An antibody Fv against a phage tail assembly protein

The binder covers a mostly helical surface of a phage tail assembly protein, where acidic side chains lie among hydrophobic patches and a short loop.

Target sequence: MSHQIQIYRSIPLQFPIKDGEGKDITELKIRRAKVADIKQMSNFKGTDADKEIYMLSLLTGLVPEDFDAMDIADYAKVQAALADMQKGK

Starting Fv: VH: EVKLEESGGGLVQPGRSMKLSCVASGFDQSVYYANWVRQSPEKGLEWIAQIKTLLWLFETYYSDSVKGRFTISRDDSKSSVYLQMKNLRSEDMGIYYCTWLLGYETNWGQGTSVTVSS VL: DVVMTQTPLSLPVSLGDQASISCRSSQSLVDSFGYNELHWYLQKPGQSPKLLIHRASNRASGVPDRFSGSGSGTDFTLKISRVEAEDLGVYFCSQNLQRPYTFGGGTKLELK

Every structure and outcome here is computed, and none rests on a binding measurement. Numbering runs sequentially along each chain, not by an antibody scheme. Binder residues are marked heavy-chain or light-chain, and all others belong to the target. Each step alters the running best, initially the starting Fv, and is compared with it.

1. Does affinity improve with phenylalanine in place of heavy-chain Leu55 and arginine in place of light-chain Ser32? The CDR-H2 leucine nestles among Met41, Glu52, Met55 and Leu82; the CDR-L1 serine touches Phe44 and hydrogen-bonds to the Lys45 backbone. Prediction: no, affinity drops sharply. No reliable complex emerges. Either larger side chain might crowd its site.

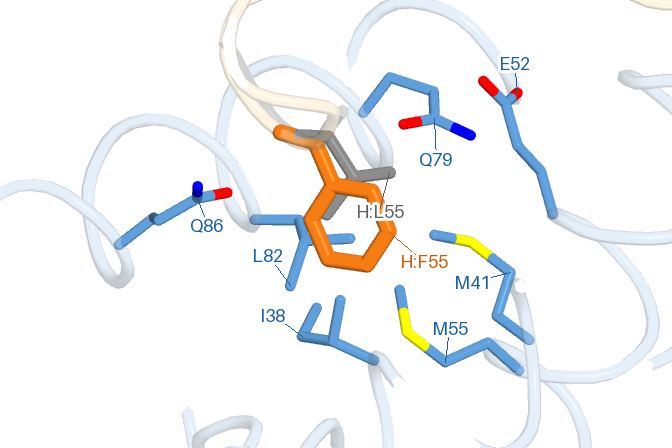
Phenylalanine (new, orange) in place of heavy-chain Leu55 (old, gray), overlaid on the earlier pose near target Met41, Met55 and Leu82 (blue). Dashes in these pictures mark polar contacts in a single prediction; the text counts only contacts that most of the models share.

2. What happens to engagement with glutamine in place of heavy-chain Tyr33 and tyrosine in place of heavy-chain Leu102? The original CDR-H1 tyrosine touches Asp48 and hydrogen-bonds to Glu52; the CDR-H3 leucine lies against Ile72, Tyr75, Ala76 and Gln79. Prediction: probably weaker engagement. The variant's placement is uncertain, and neither substitution can be singled out.

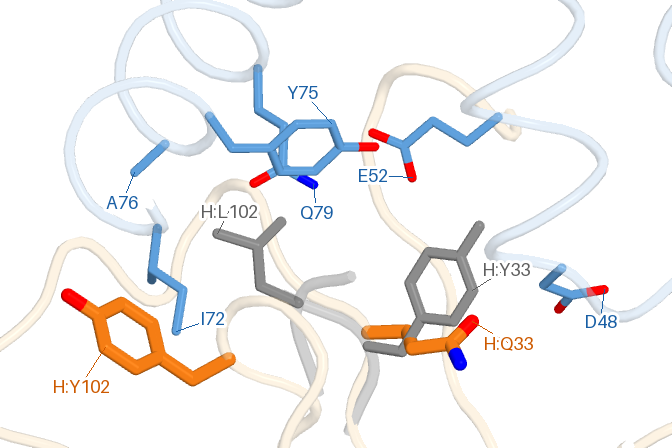
Glutamine and tyrosine in place of heavy-chain Tyr33 and Leu102, with target Asp48, Glu52 and Tyr75.

3. Do phenylalanine in place of heavy-chain Asp28 and asparagine in place of heavy-chain Trp56 strengthen or weaken binding? The CDR-H1 aspartate grazes Ala80; the CDR-H2 tryptophan rests on Met41 and Lys51 and hydrogen-bonds to Glu52. Prediction: binding weakens greatly. There is no dependable structure, but losing the well-connected tryptophan seems the likelier cause.

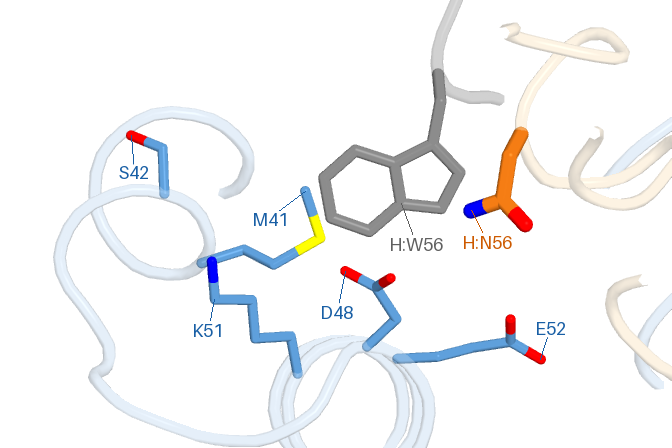
Asparagine in place of heavy-chain Trp56, with target Met41, Lys51 and Glu52.

4. Does affinity improve with isoleucine in place of heavy-chain Leu55 and tyrosine in place of light-chain Arg55? The leucine occupies the patch around Met55 and Leu82; the CDR-L2 arginine forms salt bridges with Asp50 and Asp68. Prediction: no, affinity falls steeply. The new contacts are uncertain. Lost positive charge, a poorly fitting beta-branched side chain, or both could be responsible.

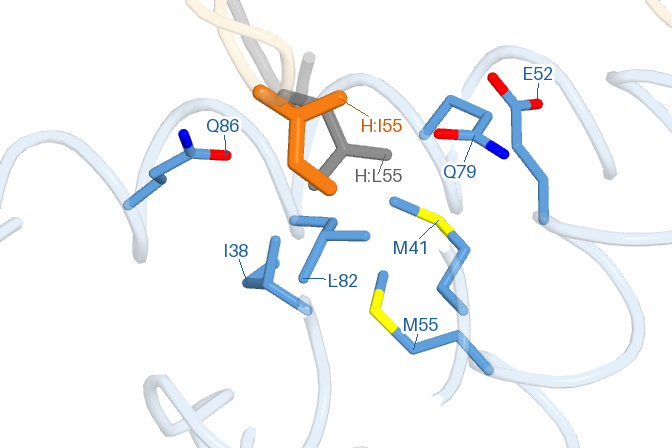
Isoleucine in place of heavy-chain Leu55, overlaid on the earlier pose near target Met41, Met55 and Leu82.

5. How does leucine in place of light-chain Phe33 affect engagement? This CDR-L1 ring sits against Phe44, Asp50 and Pro64. Prediction: probably much weaker engagement. No trustworthy pose results. Since leucine is also hydrophobic, the flat shape of the ring may be what matters.

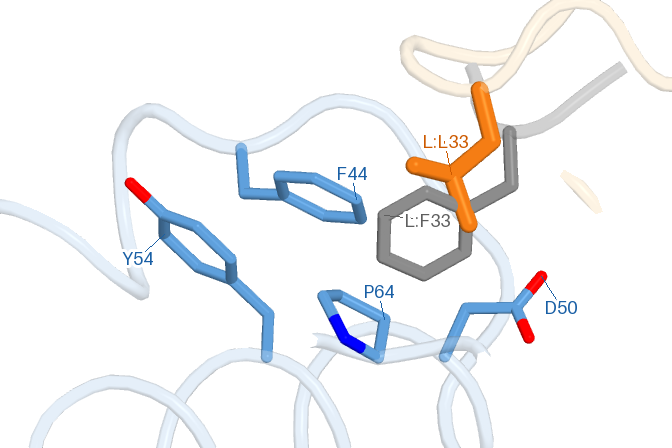
Leucine in place of light-chain Phe33, with target Phe44, Tyr54 and Pro64.

6. Do threonine in place of heavy-chain Tyr33 and tyrosine in place of light-chain Glu37 strengthen or weaken binding? The original tyrosine contacts Asp48 and Glu52; the CDR-L1 glutamate touches Thr47, near the similarly charged Asp50. Prediction: neither; binding stays about the same. Threonine makes no lasting contact, while the new tyrosine hydrogen-bonds to Thr47 and Asp50. A loss and a gain may cancel.

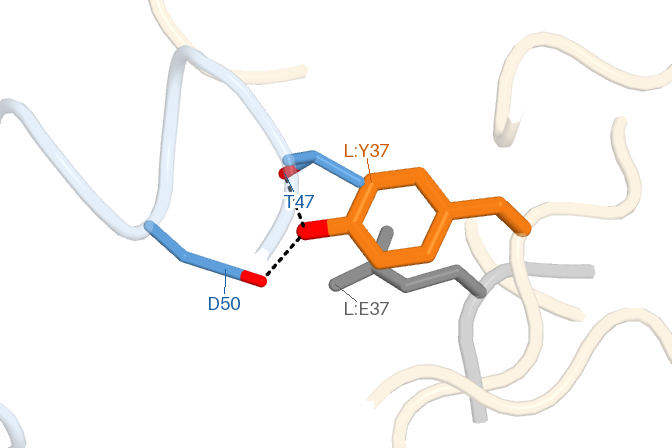
Tyrosine in place of light-chain Glu37, with target Thr47 and Asp50.

7. Does affinity improve with histidine in place of light-chain Phe33 and asparagine in place of light-chain Glu37? Both originals lie by Asp50, the ring also touching Phe44 and Pro64, the glutamate Thr47. Prediction: no, affinity is steady. Histidine hydrogen-bonds to Asp50, asparagine only brushes Thr47, and light-chain Arg55 loses its bridge to Asp68. Keeping a flat ring and removing a repelling charge may offset the lost contacts.

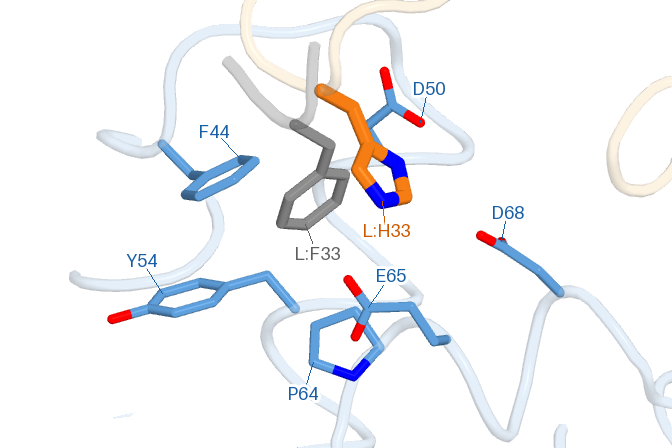
Histidine in place of light-chain Phe33, with target Phe44, Asp50 and Pro64.

8. What does arginine in place of heavy-chain Gly103 do to engagement? This CDR-H3 glycine scarcely reaches Ala49 and Tyr75. Prediction: probably no change, so the starting Fv remains the running best. Arginine lies against Ala49 and Ile53 and bridges to Asp50 and Asp68. These contacts look favorable and leave the flat result unexplained.

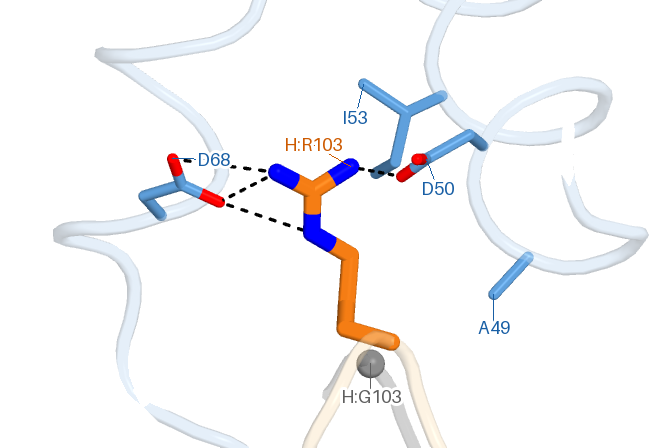
Arginine in place of heavy-chain Gly103, with the old binder overlaid on the new pose near target Asp50 and Asp68.

9. Does aspartate in place of light-chain Ser32 strengthen or weaken binding? The serine meets the target loop at Phe44 and the Lys45 backbone. Prediction: binding strengthens, and this becomes the running best. Aspartate keeps those contacts, adding packing and a backbone-to-backbone hydrogen bond with Lys45. Light-chain Leu97 also reaches Lys45, while heavy-chain Leu55 trades Met41 and Met55 for Ala83. A closer grip on the loop is the likely benefit, perhaps helped by the lysine's opposite charge, though no salt bridge appears.

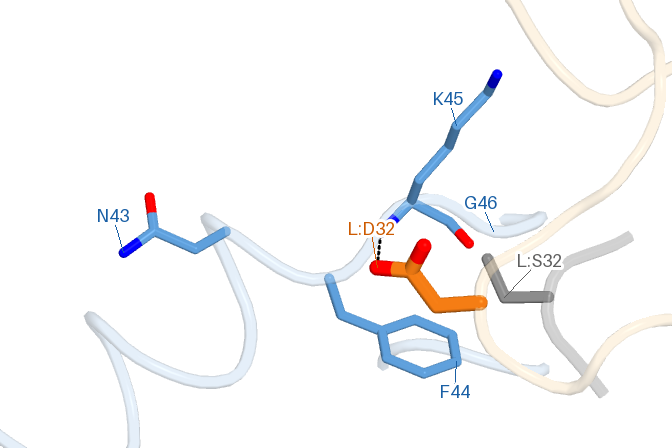
Aspartate in place of light-chain Ser32, with target Phe44, Lys45 and Gly46.

10. Does lysine in place of light-chain Glu37 improve affinity? The glutamate rests on Thr47, its negative charge close to that of Asp50. Prediction: no, affinity drops sharply. Lysine forms a salt bridge with Asp50, but light-chain Arg55 loses its own, and light-chain Tyr101 loses a hydrogen bond to Asp48. The new charge seems to displace an existing partner and unsettle its neighbors.

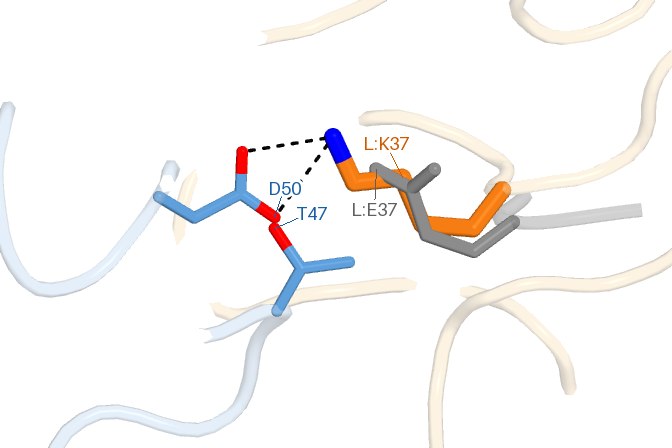
Lysine in place of light-chain Glu37, with target Thr47 and Asp50.

11. How does engagement respond to histidine in place of heavy-chain Val31 and glutamine in place of light-chain Asp32? The CDR-H1 valine touches Ala76 and Gln79; the aspartate holds Phe44 and Lys45. Prediction: probably far weaker engagement. The complex cannot be modelled reliably. Either site may prefer a compact side chain.

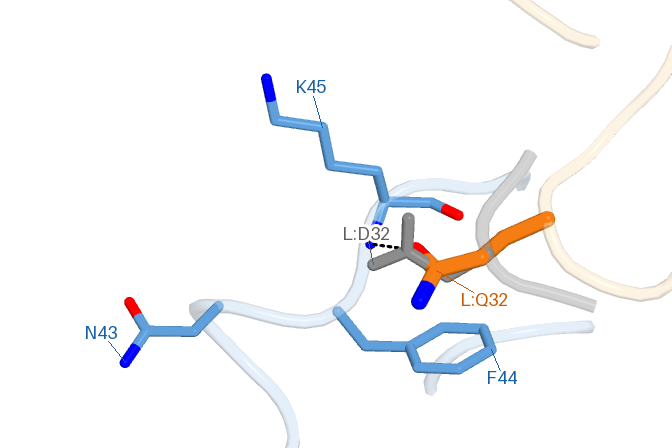
Glutamine in place of light-chain Asp32, with target Asn43, Phe44 and Lys45.

12. Does glycine in place of light-chain Tyr101 strengthen or weaken binding? This CDR-L3 tyrosine hydrogen-bonds to Asp48. Prediction: binding weakens. Glycine has no stable hold on the target, and heavy-chain contacts rearrange, with heavy-chain Lys52 no longer packing against Asp48. The ring's bulk may support the surrounding loops, apart from any value in its hydrogen bond.

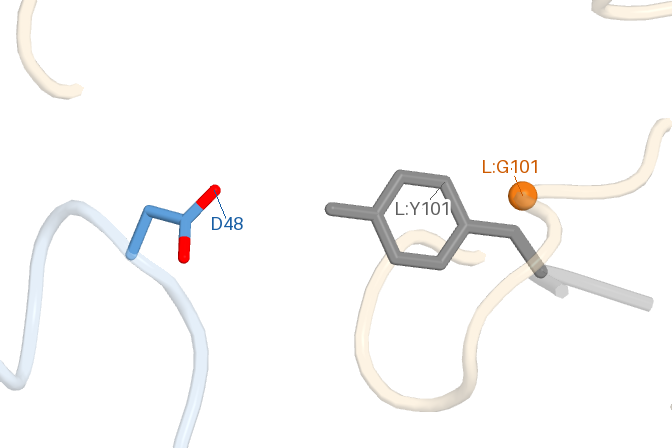
Glycine in place of light-chain Tyr101, with target Asp48.

13. With light-chain Asp32 now present, does arginine in place of heavy-chain Gly103 improve affinity? Here the glycine only skims Ala49. Prediction: yes, affinity improves, and the arginine joins the running best. It bridges to Asp50 and Asp68 and leans on Ile53, plausibly matching an acidic patch that glycine cannot reach. Similar contacts bring no gain in step 8, so the background may matter, though the contacts do not show why.

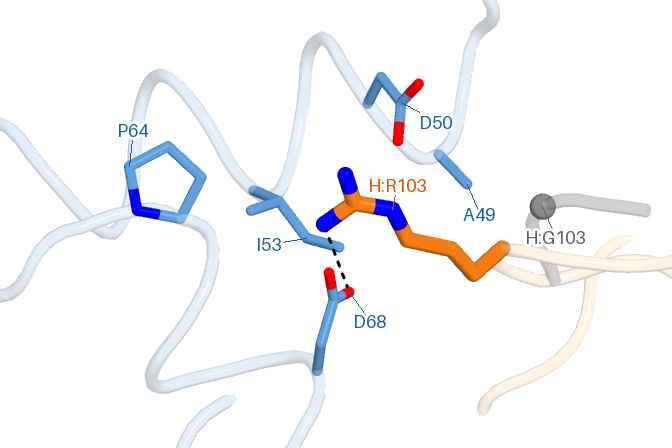
Arginine in place of heavy-chain Gly103, with target Asp50, Ile53 and Asp68.

14. What happens to engagement with proline in place of heavy-chain Tyr33 and glutamate in place of light-chain Arg99? The tyrosine touches Ala49 and hydrogen-bonds to Glu52 and the Asp48 backbone; the CDR-L3 arginine pairs with Asp48. Prediction: probably much weaker engagement. Proline touches Asp48 without those hydrogen bonds, and glutamate puts a like charge where a salt bridge stood. Both changes could contribute.

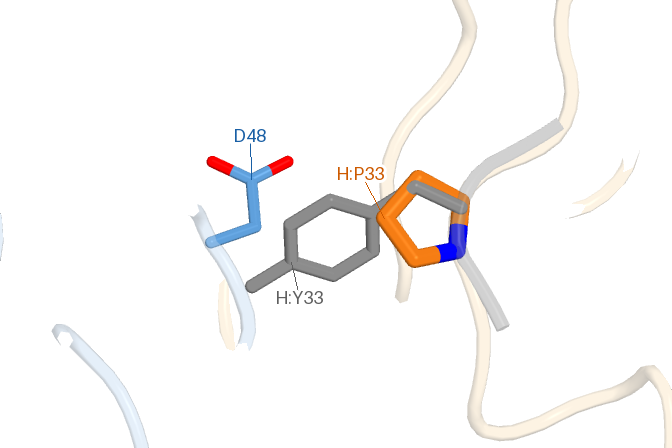
Proline in place of heavy-chain Tyr33, with the old binder overlaid on the new pose near target Asp48.

15. Does asparagine in place of heavy-chain Leu102 strengthen or weaken binding? In the running best, the leucine presses against Tyr75. Prediction: binding weakens greatly. Asparagine leaves Tyr75 and merely grazes Ile72. Although similar in size, a polar amide is probably a poor substitute for hydrocarbon against this ring.

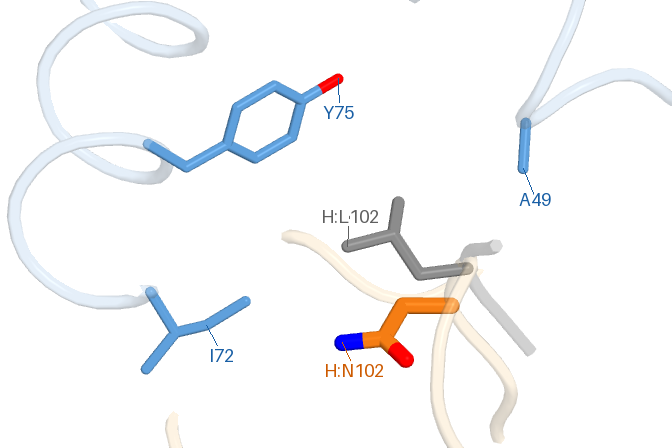
Asparagine in place of heavy-chain Leu102, with target Ile72 and Tyr75.

16. Does affinity improve with lysine in place of heavy-chain Arg103 and serine in place of light-chain Asp31? The arginine bridges to Asp50 and Asp68; the CDR-L1 aspartate sits near the like charge of Asp50. Prediction: no, affinity is steady, and neither substitution is kept. Lysine exchanges the bridges for hydrogen bonds to the Asp68 and Met70 backbones, while serine brushes Lys45 and Gly46. Those bonds or reduced repulsion may make up for the lost bridges.

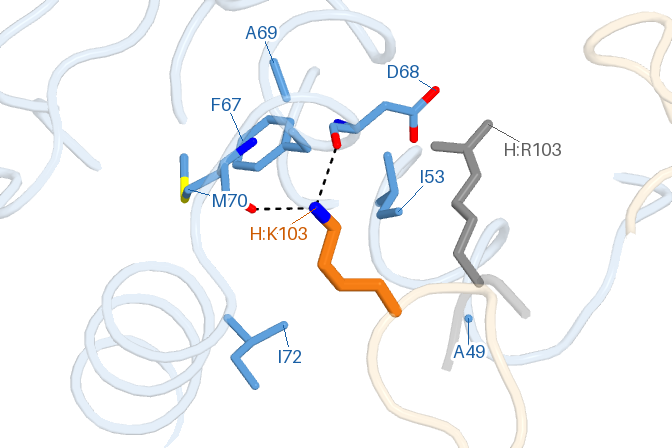
Lysine in place of heavy-chain Arg103, with target Ile53, Asp68 and Met70.

17. How do phenylalanine in place of heavy-chain Leu57 and serine in place of light-chain Asp31 affect engagement? The CDR-H2 leucine has no persistent target contact; the aspartate lies near Asp50. Prediction: probably stronger engagement, and both substitutions enter the running best. Phenylalanine just reaches Gln86, and serine lightly touches Lys45 and Gly46. With such faint contacts, relief of repulsion is a plausible reason, but neither substitution is tested alone.

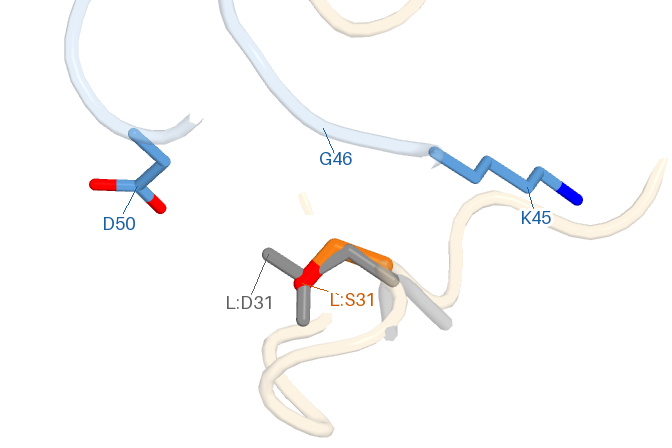
Serine in place of light-chain Asp31, with target Lys45, Gly46 and Asp50.

18. Do glutamate in place of heavy-chain Asp28 and tryptophan in place of light-chain Tyr101 strengthen or weaken binding? The aspartate grazes Ala76; the tyrosine hydrogen-bonds to Asp48. Prediction: neither; binding stays about the same, and the running best stands. Glutamate still only grazes Ala76, and tryptophan makes no lasting target contact. Together with step 12, this suggests that the ring's bulk matters more than its hydrogen bond.

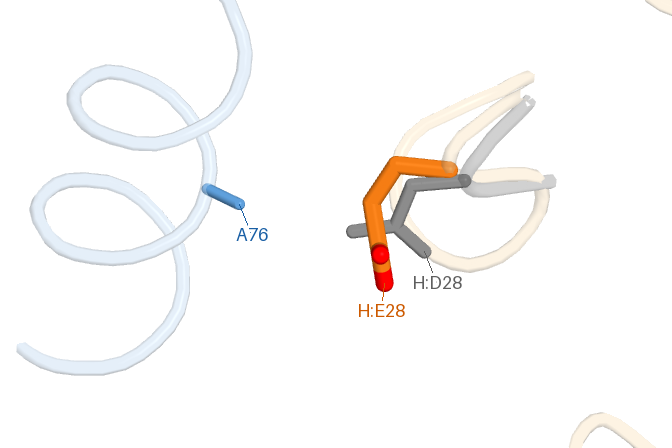
Glutamate in place of heavy-chain Asp28, with target Ala76.

The overall best comes from step 17 and is predicted to bind far better than the starting Fv. It carries heavy-chain Phe57 and Arg103 with light-chain Ser31 and Asp32.

Final Fv: VH: EVKLEESGGGLVQPGRSMKLSCVASGFDQSVYYANWVRQSPEKGLEWIAQIKTLLWFFETYYSDSVKGRFTISRDDSKSSVYLQMKNLRSEDMGIYYCTWLLRYETNWGQGTSVTVSS VL: DVVMTQTPLSLPVSLGDQASISCRSSQSLVSDFGYNELHWYLQKPGQSPKLLIHRASNRASGVPDRFSGSGSGTDFTLKISRVEAEDLGVYFCSQNLQRPYTFGGGTKLELK

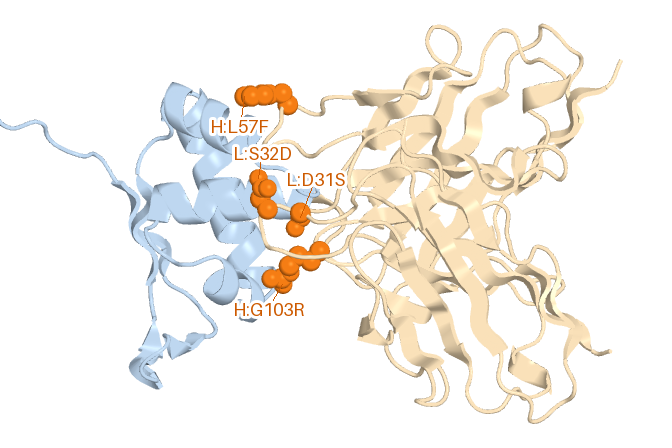
The final complex, with the target pale blue, the binder pale orange and side chains that differ from the start as orange spheres.

What does this target want from a binder? The predictions favor well-placed positive charges against its acids: heavy-chain Lys52 and light-chain Arg99 at Asp48, light-chain Arg55 at Asp50, and heavy-chain Arg103 at Asp68. Heavy-chain Tyr33 and Trp56 donate hydrogen bonds to Glu52. At the Phe44 and Lys45 loop, the favored partner is instead a short acid, light-chain Asp32.

Around these polar contacts, the predictions favor hydrophobic side chains of suitable shape: heavy-chain Leu102 on Tyr75, a flat ring at light-chain position 33 near Phe44, and a bulky aromatic at light-chain position 101. Heavy-chain Leu55 and Trp56 cover the patch of Met41, Met55 and Leu82 and look worth keeping, though that evidence comes from paired substitutions.

The predictions disfavor asparagine against Tyr75, removal of either light-chain ring, and a lysine at light-chain position 37 that seems to compete for Asp50. Less certainly, they disfavor long side chains at light-chain position 32 and acids at light-chain positions 31 and 99, next to the target's own negative charges.